Substitutions in a minibinder against a DUF3019 domain-containing protein

The target is a DUF3019 domain-containing protein from Marinicella sediminis, or possibly one domain of it. The site is a face of β-strands with adjoining loops, where hydrophobic side chains lie among charged ones. The binder has 85 residues and meets it with two helices.

Target sequence: MWQPLLWAQQPDTADQGVKLIIKPHICVAPRGESSCISWIDVFWESDQATDLCLYVSEQDQSLKCWQQQLAGSHRHHVTLINNLDFWLASIQNNTLLARSTVKFAALQPHRKHNRRRNALPWSFQNP

Starting binder: DRLIRRIREIIFAIIDVMEFIMVMILAYIEENDDDPDPDDDDDDDDEAAARRAFNERIFRIIMRIYQRFRSILFRFIERLMQADA

Predicted starting complex, target first:
Amino acid sequence: MWQPLLWAQQPDTADQGVKLIIKPHICVAPRGESSCISWIDVFWESDQATDLCLYVSEQDQSLKCWQQQLAGSHRHHVTLINNLDFWLASIQNNTLLARSTVKFAALQPHRKHNRRRNALPWSFQNP
Amino acid sequence: DRLIRRIREIIFAIIDVMEFIMVMILAYIEENDDDPDPDDDDDDDDEAAARRAFNERIFRIIMRIYQRFRSILFRFIERLMQADA
Repeated sequence: MWQPLLWAQQPDTADQGVKLIIKPHICVAPRGESSCISWIDVFWESDQATDLCLYVSEQDQSLKCWQQQLAGSHRHHVTLINNLDFWLASIQNNTLLARSTVKFAALQPHRKHNRRRNALPWSFQNP
Repeated sequence: DRLIRRIREIIFAIIDVMEFIMVMILAYIEENDDDPDPDDDDDDDDEAAARRAFNERIFRIIMRIYQRFRSILFRFIERLMQADA
């Protein structure tokens, strides 16, 4: 089936012309802790001036809203205990414009210390 | 304005590299704390506990520096975005 290259010419992008950038992509809890504390840096930009709010899955209230802007930024201080979703939604109709996730990872706790004699290097016993 | 957007992309790439390095440091600390010693498979003396506590303290200092440097870069990107508007 011959399909023209016009899919690259579609006016809406995968996220409706709004790009959401979140830093960091992952937050790793230190050994022995069940949470990761970080500032989350949020940036967005749009092809068109738009009215939108930034949300996080941790709370119902928006973090920040912009009106008639092409770009914006926000820092959010958070304690992660699981993955944390951020998204942008239109003010007028609450339409999802973009979404991104900060992954939560915890380092293993102390369980290896109970059986340390079983921790042979893989290179010795090629399983 | 192409230059400003290129500078922003470079700064985002720097932040990604910093994030990767921080993940690698965390992985190294975890492996070093649980580092198996096949010749000495019992590491229960106070020296091992003190070493783990020291490594955790060093890591927290590095994390604070990383967070501070990322904050500086955030403000710089913020200014670049305002200049592009």

All structures and binding effects here are predicted by computation, not measured. Each variant is made from, and compared with, the best design so far, called the incumbent. Substitutions are always in the binder.

F12L shortens a helix 1 side chain that rests against target I21, K23 and F43. The variant scores below the starting design. Leucine reaches only I21, the binder shifts, and binder F74 also loses target F43. The aromatic ring probably spans this patch in a way leucine cannot.

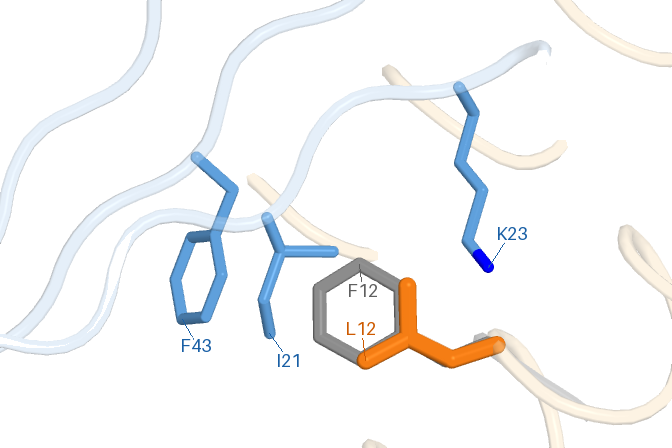
F12L beside target I21, K23 and F43, with the old side chain gray, the new one orange and target residues blue. Throughout, dashed lines are the polar contacts of just the one model drawn; some don't hold up in repeat predictions, and the text doesn't count them.

A27L enlarges a helix 1 alanine that has no stable contact with the target. The result is a predicted gain, and the variant becomes the incumbent. Leucine meets target L107, and in the adjusted pose binder E30 lies against target R31. Burying more hydrophobic surface is the likely benefit.

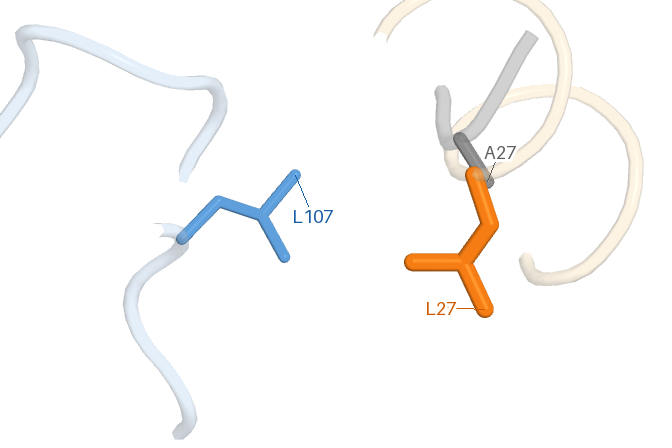
A27L with target L107.

E30D shortens a helix 1 glutamate that touches target L107 and holds target R31 by a salt bridge and backbone hydrogen bonds. It comes with Y66W, at a helix 2 tyrosine that grazes target P24. The pair is computed to be unfavorable. Aspartate keeps the salt bridge but not the backbone bonds, tryptophan finds no lasting partner, and binder E19 loses a hydrogen bond to target H25. Either substitution could be responsible.

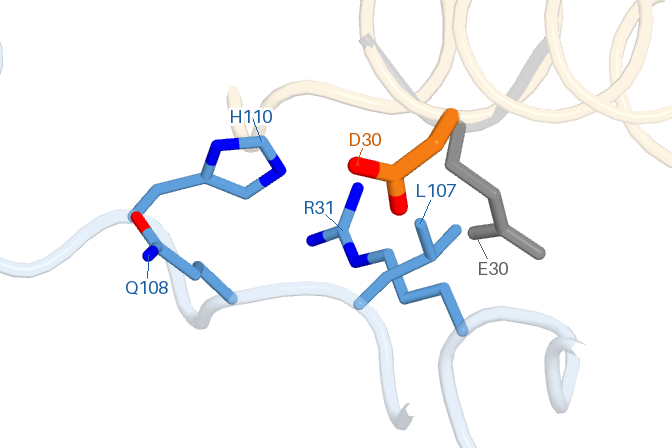
E30D near target R31 and L107, with the old binder laid onto the new pose.

E30Q neutralizes the same partner of target R31, while M81R replaces a helix 2 methionine lying on target F43, A71 and G72. This variant comes out behind in the prediction. The pose shifts, and glutamine still hydrogen-bonds to R31 but forms no salt bridge. Arginine bonds to the A71 backbone and gives up F43 and G72. Lost charge pairing and lost packing may both contribute.

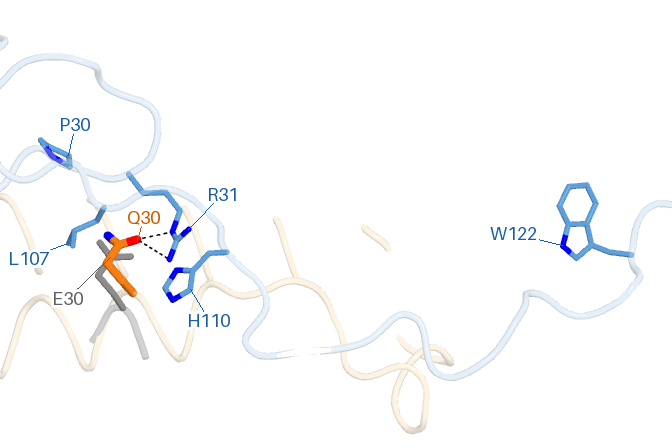
E30Q among target P30, R31 and L107.

R8H alters a helix 1 arginine paired with target E45, and R70F alters a helix 2 arginine that pairs with target D41 and bonds to the backbone of target W39. The predicted loss is large. The binder can no longer be placed with confidence, so its new contacts are unknown. Removing two salt bridges plausibly unseats it, though their effects cannot be separated.

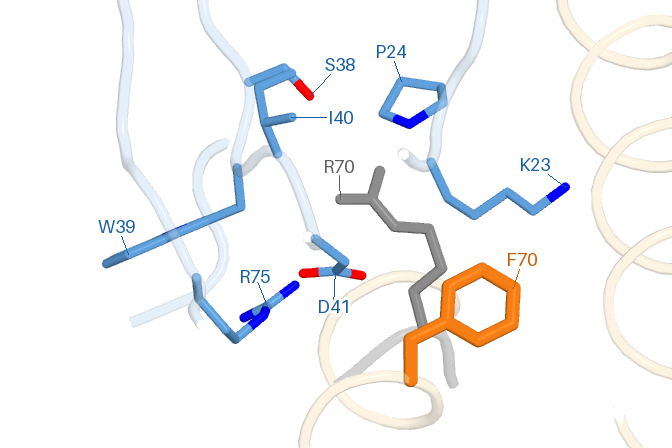
R70F near target W39, D41 and R75, with the variant laid onto the earlier design's pose.

I15M changes a helix 1 residue resting on target K23, and A85Q changes the C-terminal alanine, which has no regular partner. The variant is predicted to bind better, and both substitutions join A27L in the incumbent. Methionine stays on K23, glutamine hydrogen-bonds to target Q69 and the A71 backbone, and binder R70 gains a bond to the K23 backbone. The new terminal bonds may secure the end of helix 2, but neither substitution is tested alone.

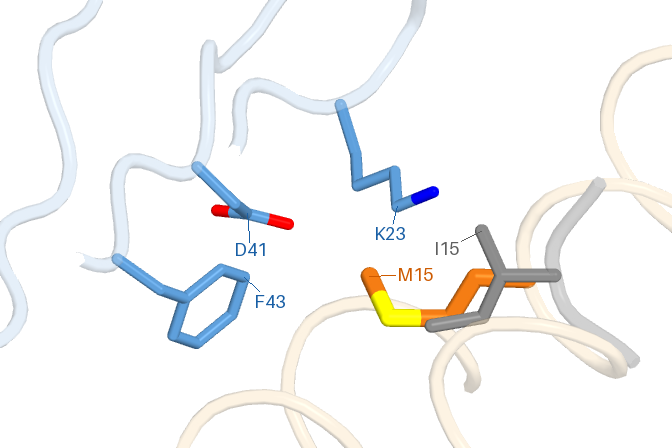
I15M with target K23, D41 and F43.

M63Q puts an amide at a helix 2 position that does not consistently touch the target. It scores level with the incumbent and is not kept. The pose shifts, but glutamine only brushes target I37, suggesting that neither side chain contributes much.

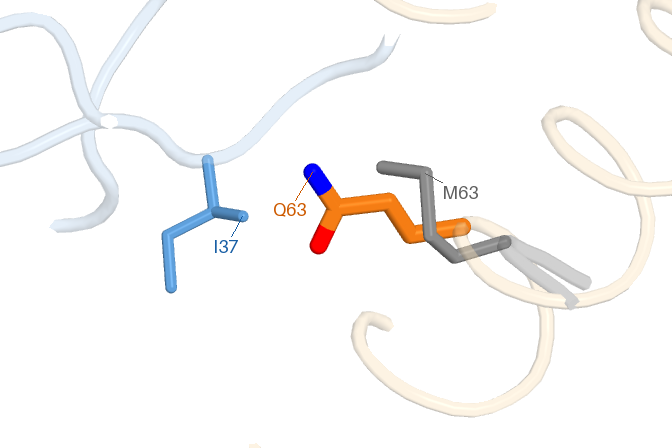
M63Q beside target I37.

L26A trims a helix 1 leucine seated on target V28, P30 and L107. With it, R70Y replaces the arginine that links target D41, S38 and the K23 and W39 backbones. The variant scores far below the incumbent. The binder moves, leaving alanine against target W122. Tyrosine touches K23 and hydrogen-bonds to D41, but lacks the salt bridge and backbone bonds. Both large losses involve R70, which suggests that its network matters, although each includes another substitution.

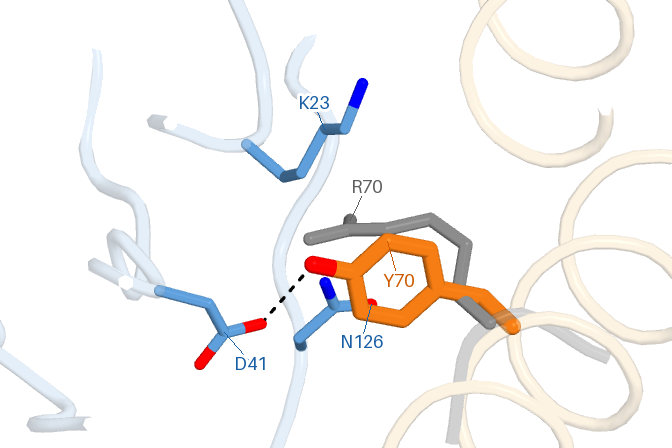
R70Y near target K23 and D41, with the old binder laid onto the new pose.

F54R and Y66R replace two helix 2 aromatics, neither in stable contact with the target in the incumbent. Together they give a predicted loss. Binder R54 stays unengaged and R66 hydrogen-bonds to target S38, while binder E19 loses packing and a hydrogen bond with target H25. That indirect disturbance may outweigh the added bond.

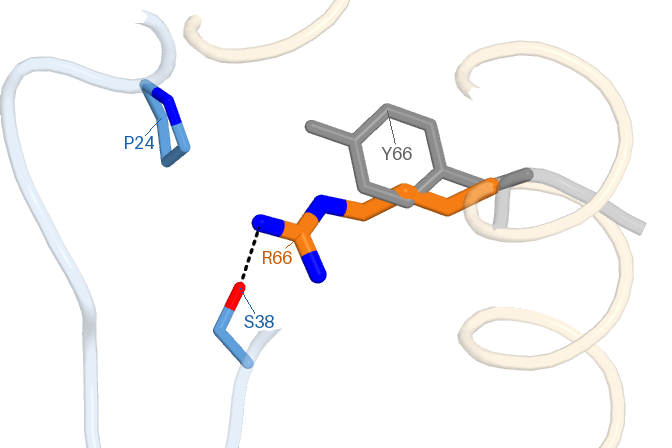
Y66R with target P24 and S38.

M81Q substitutes a polar side chain of similar size for the methionine on target F43, A71 and G72. The prediction is essentially unchanged, and methionine stays. Glutamine leaves F43 but remains against A71 and G72, hydrogen-bonding to target S73 and the G72 backbone. These bonds may offset the lost hydrophobic contact.

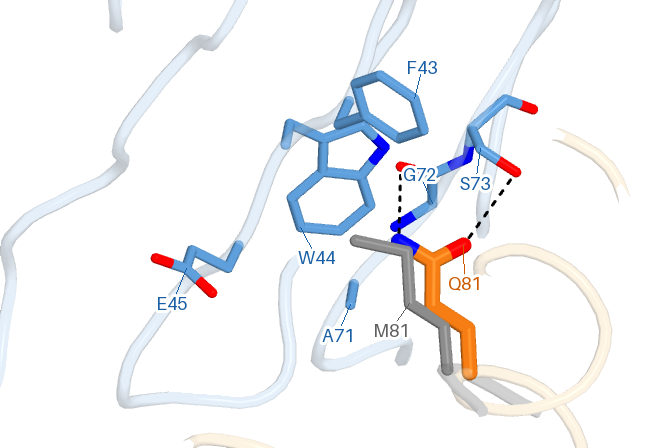
M81Q among target F43, A71, G72 and S73.

In helix 1, D16Y replaces an aspartate paired with target K23, and L27I reshapes the leucine on target L107. The variant is predicted to bind worse. Tyrosine only skims K23, binder F12 also loses K23, and isoleucine makes no stable contact. The missing salt bridge could be the cost, as could isoleucine's branching closer to the backbone.

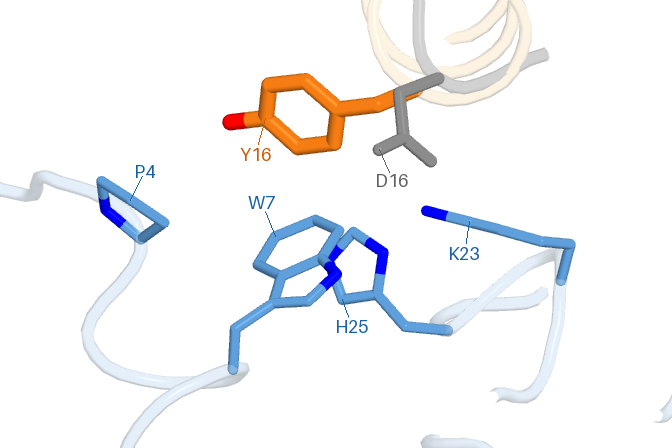
D16Y near target K23 and H25.

D16W replaces that partner of target K23 on its own. It is computed to be unfavorable. Tryptophan makes only glancing contact with target K23 and H25. Taken with the tyrosine variant, this suggests that aromatic bulk is a poor exchange for a negative charge beside the lysine.

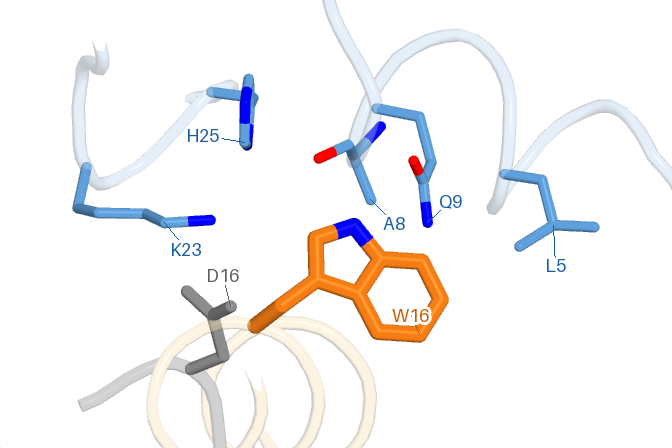
D16W near target K23 and H25.

E9R reverses the charge of a helix 1 glutamate that pairs with target K19 but sits close to target E45. The computed effect is neutral, and the incumbent stands. In a shifted pose, arginine pairs with E45 and sits close to K19. Each charge meets both attraction and repulsion here, which probably explains the tie.

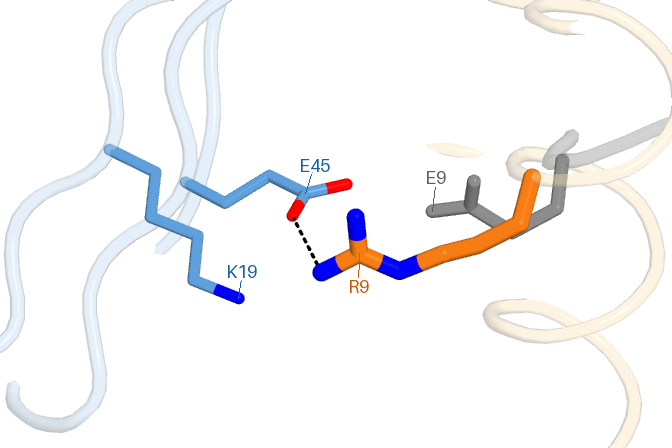
E9R with target K19 and E45.

E30Q is next combined with Y66R, changing the glutamate on target R31 and L107 and a tyrosine with no firm contact. The combination comes out behind in the prediction. Glutamine keeps the packing without the salt bridge, arginine just reaches target S38, and binder E19 loses its hold on target H25. Every variant that replaces Y66 disturbs this contact, so the tyrosine may support it indirectly.

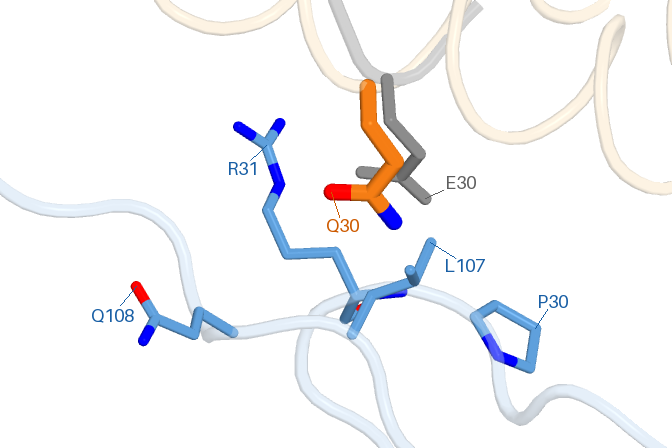
E30Q beside target P30, R31, L107 and Q108.

D33E lengthens a loop aspartate paired with target R31, and I77M changes a helix 2 residue resting on target F43. The variant scores about the same and is set aside. Both contacts survive a shift in pose, presumably because one position stays acidic and the other hydrophobic.

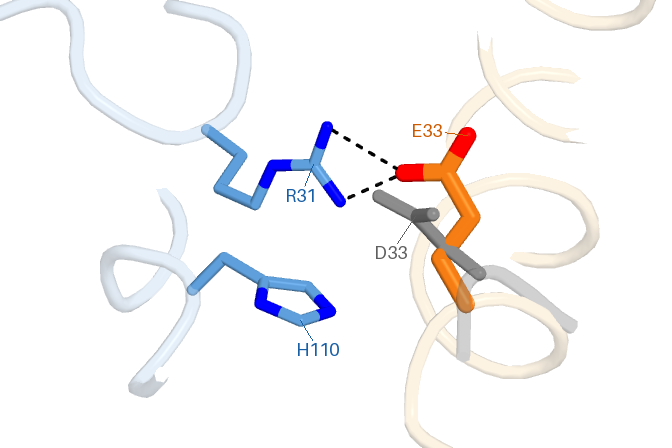
D33E near target R31 and H110, with the old binder laid onto the new pose.

L26Q replaces the leucine on target V28, P30 and L107, while E30S replaces the glutamate on target R31 and L107. Neither gain nor loss is predicted, and the incumbent remains. Glutamine lies against V28 and bonds to its backbone, while serine scarcely reaches R31 or L107. The new bond may compensate in part, but the contacts do not fully explain the tie. The E30 salt bridge appears dispensable, at least in this pairing.

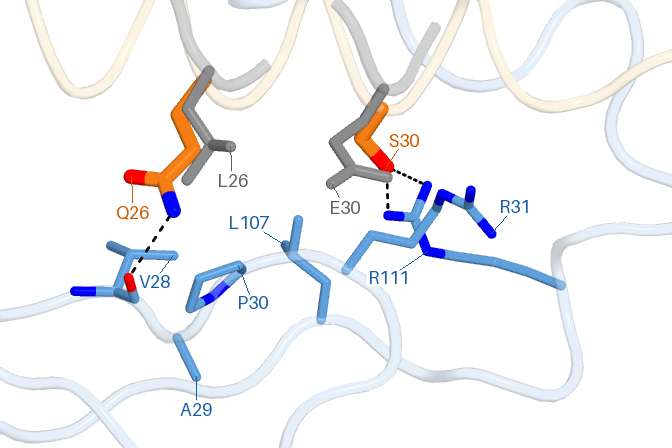
L26Q and E30S among target V28, P30, R31 and L107.

The best design overall carries I15M, A27L and A85Q. It is predicted to bind far better than the start, and its interface is modelled with confidence.

Final binder: DRLIRRIREIIFAIMDVMEFIMVMILLYIEENDDDPDPDDDDDDDDEAAARRAFNERIFRIIMRIYQRFRSILFRFIERLMQADQ

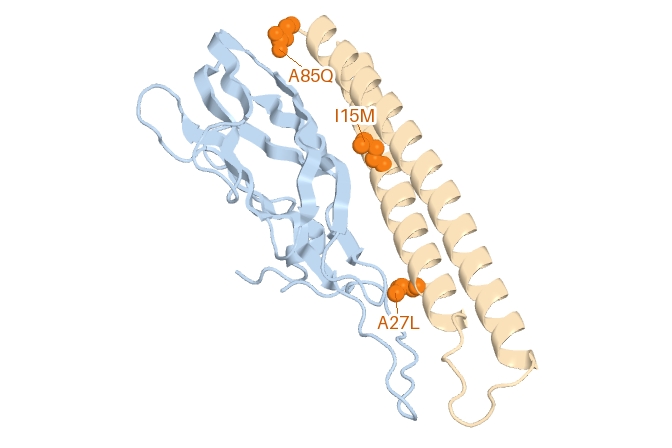
The whole final complex, with the target pale blue, the binder pale orange and side chains that differ from the start as orange spheres.

The predictions favor a binder that covers the strand surface around target F43 with hydrophobic side chains and answers the surrounding charges. Binder F12, F74, I77 and M81 provide that cover. Position 12 prefers phenylalanine to leucine, while methionine at 77 and glutamine at 81 are tolerated. The favored polar contacts are binder R70 with target D41 and nearby backbone, binder D16 with target K23, and binder E19 with target H25 and the I26 backbone. Binder R8 adds a salt bridge to target E45. The roles of E19 and F74 are inferred from contacts, since neither is substituted.

At the edges, the predictions favor leucine at binder position 27 to reach target L107, and methionine at 15 together with a terminal glutamine that bonds to target Q69 and A71. Binder positions 9, 33 and 63 tolerate the changes tried. Aromatics in place of R70 or D16 are best avoided. The same holds, on evidence from paired substitutions only, for alanine at 26, arginine at 81 and replacement of Y66, which may matter even without a lasting target contact of its own.